# Tuning a minibinder against a putative nucleotidyltransferase

The target is a putative nucleotidyltransferase from Pseudomonadota.

Target sequence: MRPSIALQQHRDRIREIALSHRVTDVRVFGSVLRGEDREGSDLDLLVDPTSETTYFDLGGIQYELSELLGLRVDVLTPGSLPERFKQKVLDEAQRV

Starting minibinder: MTPFRAYLERKARRKGVSPDKVDAVERRIRRLAARQGVDPDALANPEAGERVHDRVAERAGDDPRRKARAYRRFLSFAQRFDREIDRLLDRLAR

Backbone model:
């Protein structure tokens, strides 16, 4: 299944799962936004952590969404983005 | 209670598993983590988790590829442990 189709079909559930972990926002970026995703593409998500967020929260989002959607989900934070791409990703990312 | 145990009990409750059934799960994950040189309490501790991310950034300096690799590595450990935790908890829920 293409990640863009999975996002469209499961949008509310993706938001619910992500926000059940200690993050304040979940956004999508990358090829899904531009309609350039294909079967086998990753779903790229950007989440905003709090001072209480742990790697288990982030890994939990990634794992639980991968299980829900049957596809690879990459979870990133603003602090984890390469600096060269950070502003572009932050500008393009859209709220789930 | 340790940060990792607290995380396990929270996850067990979400799956309908009594928190006092997680001793074996905790022992198994701690053994797995030890073989990888990873402390599950560091991954589950908010302050330690933030410091791990910051320490990775400091060690990478201005090399964003090292920073990204370190982040993905720690996230990969957390995800792999969480997958095993879920497998074990799902058996206990049945």

Every structure and binding effect described here is computed, not measured.

## Step 1: glutamine 79 to histidine

The binder's Gln79, on helix 5, hydrogen-bonds to the target's Gln62 and rests against its Tyr63. If we make it histidine, do we lose affinity?

No, predicted affinity rises sharply, and this becomes the working design. His79 lies against target Gly59 and Tyr63, and the binder shifts. Its Gly49 and Arg72 gain backbone hydrogen bonds to target Tyr55 and Gln62, respectively, while salt bridges to target Glu64 disappear. A flat ring may suit the surface that glycine, lacking a side chain, leaves open.

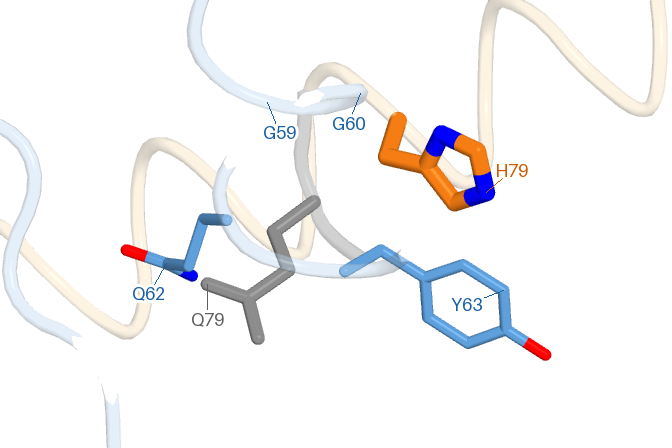
Glutamine 79 (gray) to histidine (orange), with target Gly59, Gln62 and Tyr63 in blue. Here and below, any dashes link polar atoms that lie close in one sampled model; the text follows the consensus of the predictions, so the two can differ.

## Step 2: histidine 53 to glutamate

His53, on binder helix 4, hydrogen-bonds to the backbone of target Ser80. How would glutamate change engagement with the target?

It leaves predicted engagement about the same, so histidine stays. Glu53 bonds to target Tyr55 instead, and one polar contact may simply replace another.

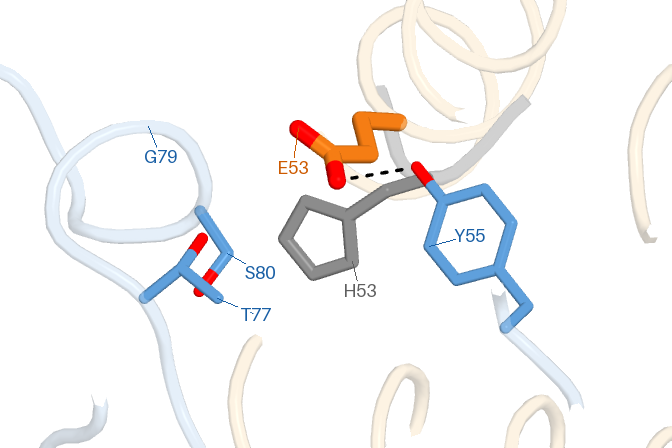
Histidine 53 to glutamate, with target Tyr55 and Ser80.

## Step 3: leucine 75 to tryptophan

Leu75, on binder helix 5, nestles among target Tyr55, Leu58, Gln62 and Val75. Is binding lost with tryptophan?

Yes, predicted binding declines steeply. Trp75 reaches the same residues and hydrogen-bonds to the target's Val75 backbone, but binder Tyr71 loses target Tyr55, and binder His53 loses its bond to target Ser80. The double ring is probably too bulky to fit without disturbing its neighbors.

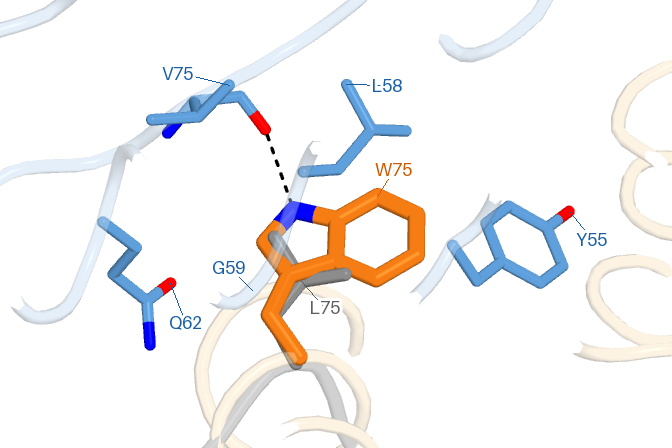
Leucine 75 to tryptophan, among target Tyr55, Leu58, Gln62 and Val75.

## Step 4: leucine 75 to threonine

The working design still has Leu75 in that largely hydrophobic patch. Does threonine make a better binder, a worse one or an equivalent one?

A worse one, in the prediction. Thr75 only grazes the patch, the binder shifts, and both backbone hydrogen bonds gained in step 1 are lost. A short, polar side chain probably leaves the site underfilled.

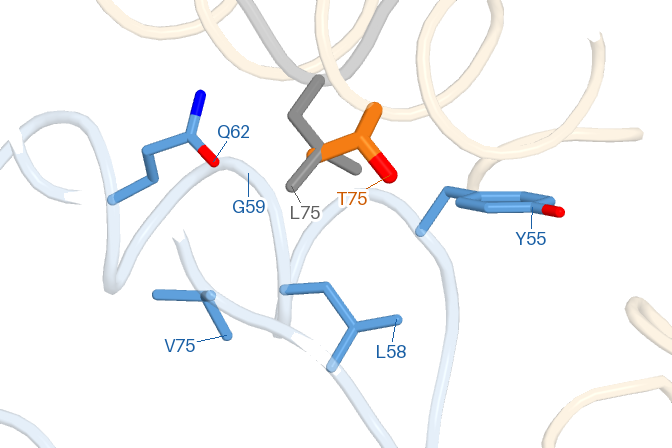
Leucine 75 to threonine, with target Tyr55, Leu58, Gly59 and Gln62.

## Step 5: arginine 10 to serine

Arg10, on binder helix 1, sits near another positive charge, the target's Arg22. What is serine likely to do to binding?

Likely nothing: the prediction hardly moves, and arginine stays. Ser10 has no lasting contact with the target, and contacts around binder helix 4 rearrange. Any repulsion between the arginines appears to cost little.

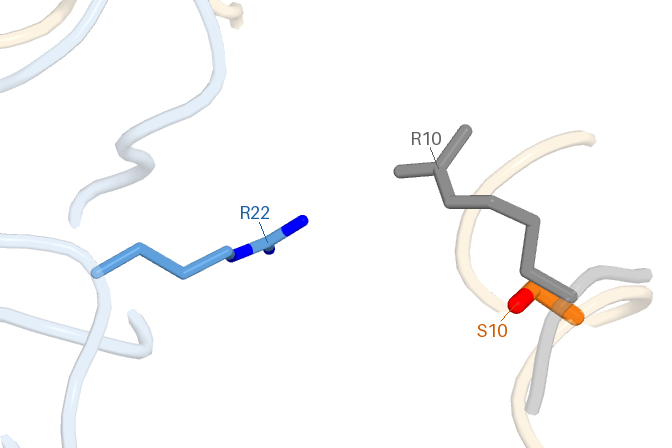
Arginine 10 to serine, with target Arg22.

## Step 6: tyrosine 71 to aspartate

Tyr71, on binder helix 5, leans on target Tyr55 and Leu76. If we make it aspartate, do we lose affinity?

No, predicted affinity is kept, though the mutation is not adopted. Asp71 only brushes target Leu76, while binder Lys67 takes over from His53 in bonding to the target's Ser80 backbone. The aromatic ring seems dispensable.

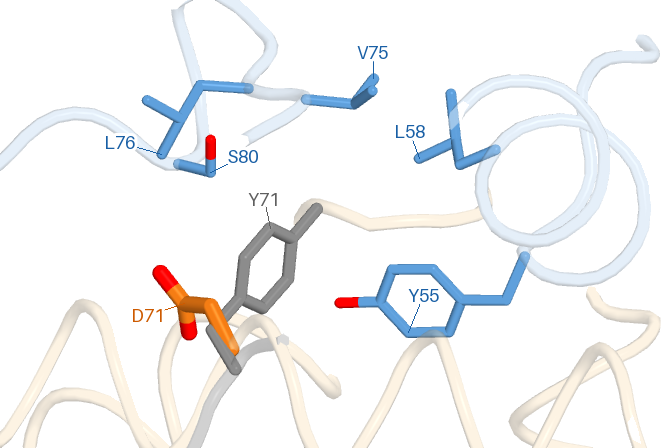
Tyrosine 71 to aspartate, with target Tyr55, Leu76 and Ser80.

## Step 7: glutamate 50 to threonine

Glu50, on binder helix 4, makes only glancing contact with target Tyr55. How would threonine change engagement?

Modelled engagement is essentially unchanged, and glutamate stays. Thr50 finds no steady partner, but there was probably little to lose.

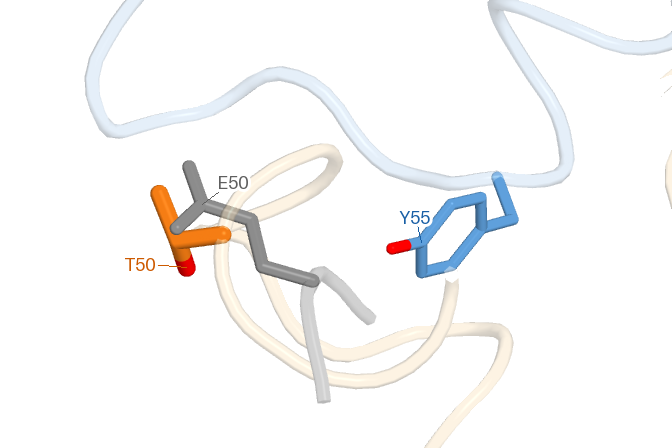
Glutamate 50 to threonine, with target Tyr55.

## Step 8: glycine 49 to alanine

The backbone of Gly49, on binder helix 4, hydrogen-bonds to target Tyr55. Is binding lost with alanine?

Yes, computed binding declines, so glycine remains. The hydrogen bond disappears, and Ala49 merely skims target Pro49, Thr53, Leu58 and Thr77. Even a methyl group may keep the backbone from approaching closely enough.

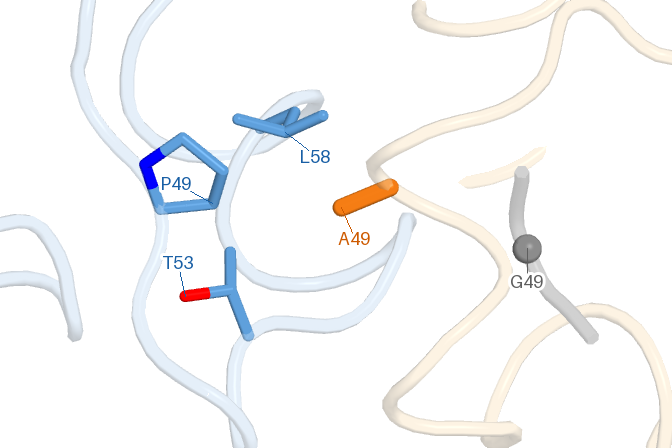
Glycine 49 to alanine, with the old binder overlaid on the new pose beside target Pro49, Thr53 and Leu58.

## Step 9: alanine 78 to leucine

Ala78, on binder helix 5, sits against target Tyr55. Is the leucine version better, worse or equivalent?

It is predicted to be worse. Leu78 still meets that tyrosine, but binder His79 loses contact with target Gly59. The larger side chain may prop the helix away from the target.

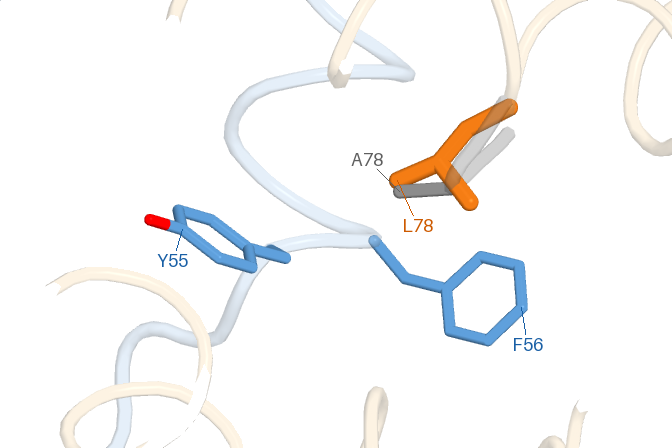
Alanine 78 to leucine, with target Tyr55 and Phe56.

## Step 10: tyrosine 7 to histidine

Tyr7, on binder helix 1, lies against target Phe56. What is histidine likely to do to binding?

Next to nothing is predicted, and tyrosine stays. His7 keeps the contact, and binder Ala44 also reaches target Phe56. Either ring seems able to cover this spot.

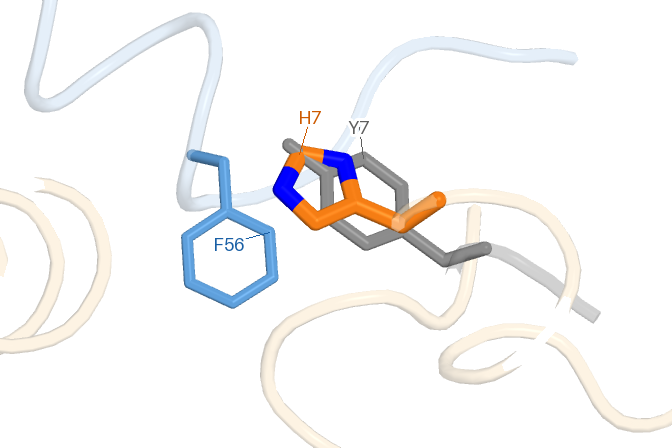
Tyrosine 7 to histidine, with target Phe56.

## Step 11: alanine 78 to tryptophan

The working design retains Ala78 against target Tyr55. If we put tryptophan there, do we lose affinity?

Yes, predicted affinity falls a long way. The binder can no longer be placed reliably, so its contacts cannot be read. Together with the leucine result, this suggests there is little spare room here.

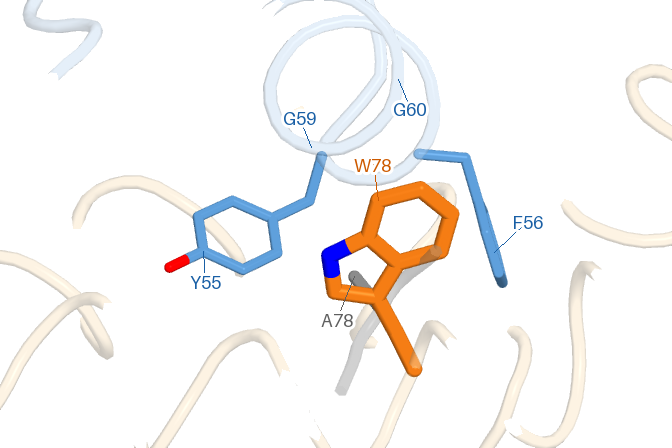
Alanine 78 to tryptophan, with target Tyr55, Phe56, Gly59 and Gly60.

## Step 12: arginine 51 to alanine

Arg51, on binder helix 4, has no stable contact with the target. How would alanine change engagement?

Predicted engagement stays level, and the mutation is set aside. Ala51 also makes no stable contact, which probably explains why losing the charge matters so little.

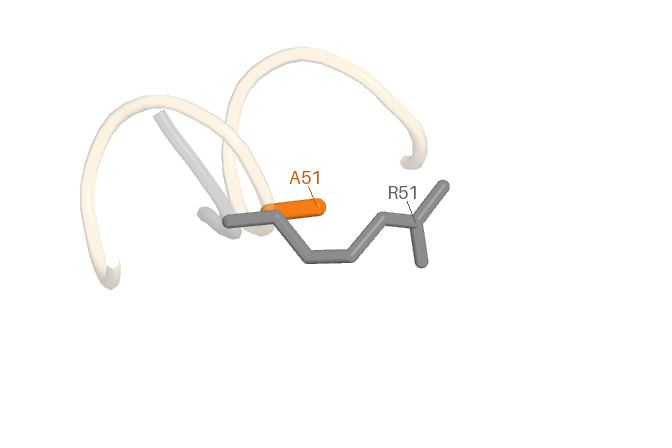
Arginine 51 to alanine, with no target residue close enough to draw.

## Step 13: alanine 42 to methionine

Ala42, on binder helix 3, just reaches target Tyr55. Is binding lost with methionine?

No, it is preserved in the model, and alanine stays. Met42 makes the same faint contact, so its extra length apparently finds nothing useful to cover.

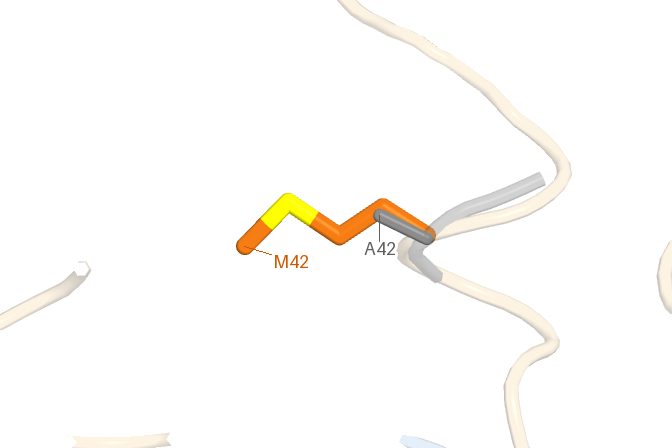
Alanine 42 to methionine, with no target residue near enough to show.

## Step 14: leucine 75 to arginine

Binder Leu75 fills the space among target Tyr55, Leu58, Gln62 and Val75. Does arginine give a better, worse or equivalent binder?

A far worse one is predicted, so leucine stays. Arg75 forms a salt bridge with target Asp74 and hydrogen bonds to target Gln62 and Val75, but gives up the packing against Tyr55 and Leu58, and the binder shifts. New polar contacts apparently cannot replace a good hydrophobic fit.

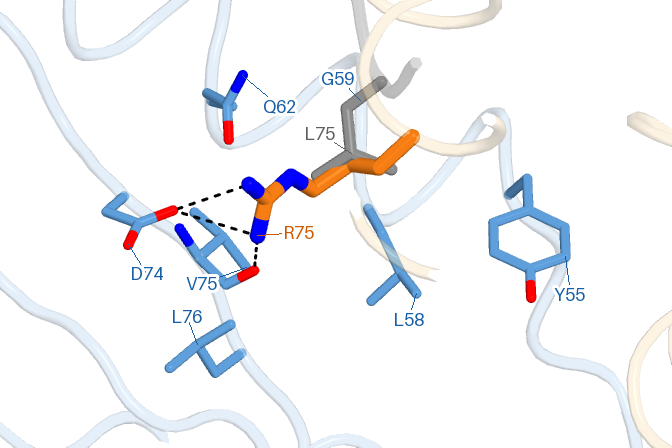
Leucine 75 to arginine, with target Tyr55, Leu58, Gln62, Asp74 and Val75.

## Step 15: phenylalanine 81 to leucine

Phe81, on binder helix 5, lightly touches target Phe56. What is leucine likely to do to binding?

Likely enhance it: the prediction improves, and Leu81 joins the working design. Its contact with target Phe56 is just as light, while binder His53 moves its hydrogen bond from the backbone of target Ser80 to that of Gly79. These contacts do not clearly explain the gain.

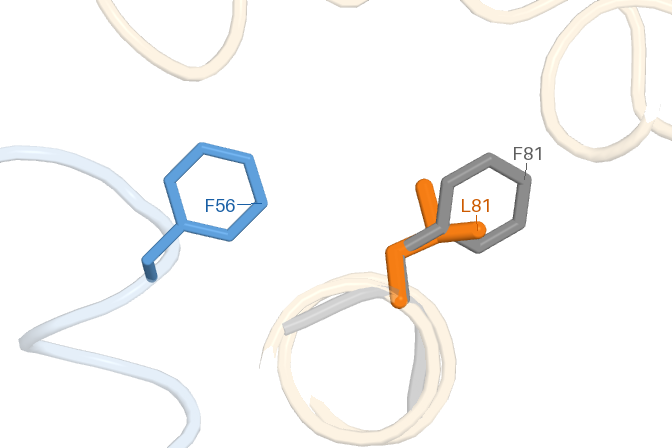
Phenylalanine 81 to leucine, with target Phe56.

## Step 16: aspartate 54 to arginine

Asp54, on binder helix 4, has no regular partner on the target. If we reverse its charge with arginine, do we lose affinity?

No, computed affinity holds steady, and aspartate is retained. Arg54 finds no partner either, suggesting that charge here matters little.

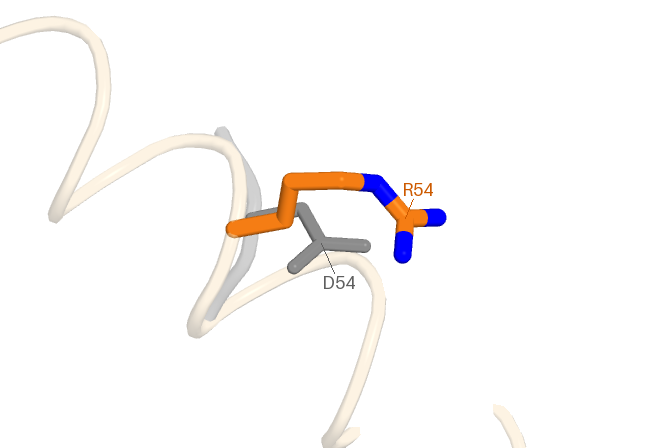
Aspartate 54 to arginine, with no target residue within drawing range.

## Step 17: tyrosine 71 to arginine

Binder Tyr71 now rests on target Leu76 alone. How would arginine change engagement?

It greatly strengthens predicted engagement and is carried forward. Arg71 still lies against target Leu76. Elsewhere, binder Glu50 gains contact with target Tyr55 and a hydrogen bond to target Thr77, and binder Tyr7 reaches target Thr54. Since aspartate brought no gain in an earlier background, removing the ring is probably not enough. A long, flexible side chain may preserve the leucine contact while letting the surrounding interface settle.

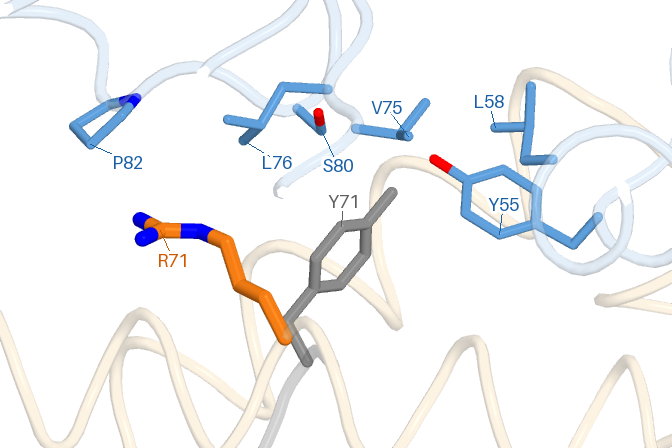
Tyrosine 71 to arginine, with target Tyr55, Leu76, Ser80 and Pro82.

## Step 18: glutamate 50 to arginine

Binder Glu50 now hydrogen-bonds to target Thr77 and touches target Tyr55, Gly79 and Ser80. Is binding lost with arginine?

No, predicted binding is preserved, and the working design stands. Arg50 keeps only the Gly79 contact, but binder Asp54 picks up a hydrogen bond to target Ser80. Neighboring polar residues seem able to compensate for each other.

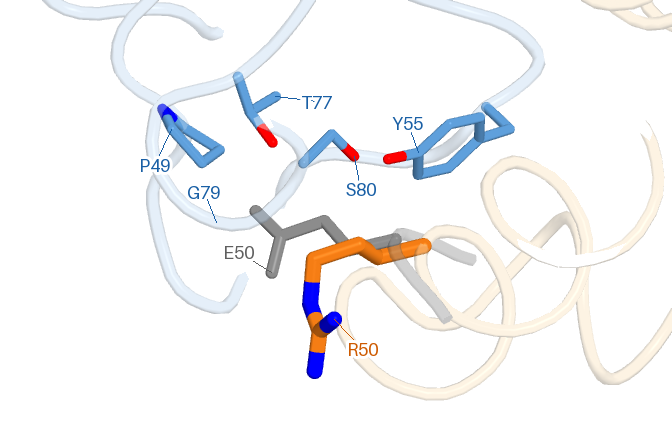
Glutamate 50 to arginine, with target Tyr55, Thr77, Gly79 and Ser80.

## Step 19: histidine 79 to tyrosine

Binder His79 lies against target Gly59 and Tyr63. Is tyrosine better, worse or equivalent?

Equivalent, by prediction, so histidine stays. Tyr79 keeps both contacts and extends to target Gly60. This supports the idea that a flat ring matters more here than histidine's particular chemistry.

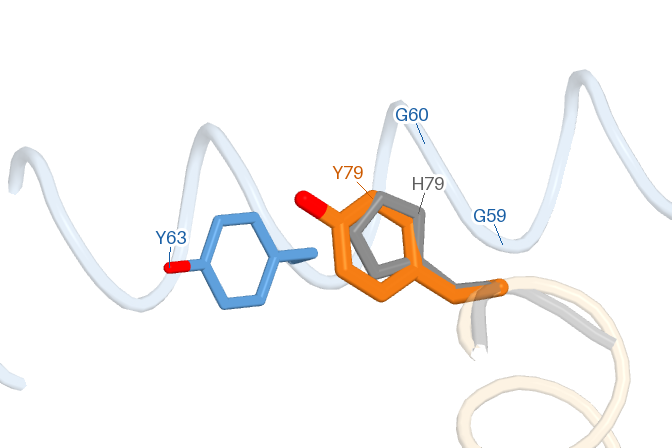
Histidine 79 to tyrosine, with target Gly59, Gly60 and Tyr63.

## The final design

The best design is the one from step 17, which is predicted to bind far better than the start. It combines glutamine 79 to histidine, phenylalanine 81 to leucine and tyrosine 71 to arginine.

Final sequence: MTPFRAYLERKARRKGVSPDKVDAVERRIRRLAARQGVDPDALANPEAGERVHDRVAERAGDDPRRKARARRRFLSFAHRLDREIDRLLDRLAR

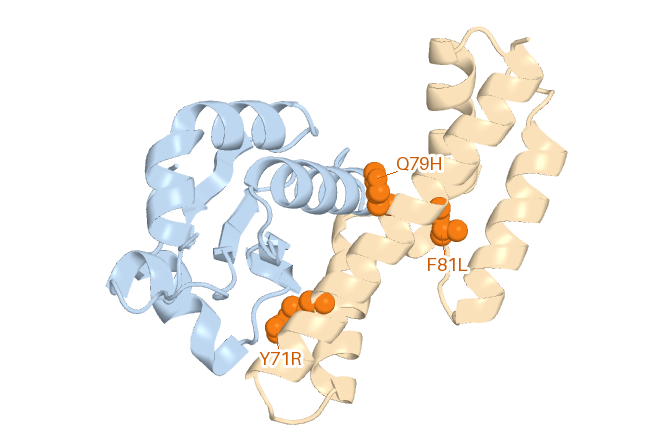
The final complex, with the target pale blue, the binder pale orange and the mutated side chains as orange spheres.

## What this target wants

The predictions favor a binder that covers the target helix running from Tyr55 to Tyr63. Binder Leu43, Phe74 and Leu75 gather around target Tyr55, while binder Phe4, Tyr7 and Ile85 help cover target Phe56.

On the binder, they favor a medium-sized hydrophobic side chain at 75, a flat ring at 79, and very small residues at 49 and 78. Arginine is preferred at 71, against target Leu76, and leucine beats phenylalanine at 81 for reasons that remain unclear. Positions 7, 10, 42, 50, 51, 53 and 54 tolerate the replacements tried without benefiting.

The changes to avoid, in these predictions, are added bulk at binder positions 49 and 78, and an oversized, short polar or charged residue at 75, even one that brings new hydrogen bonds or a salt bridge.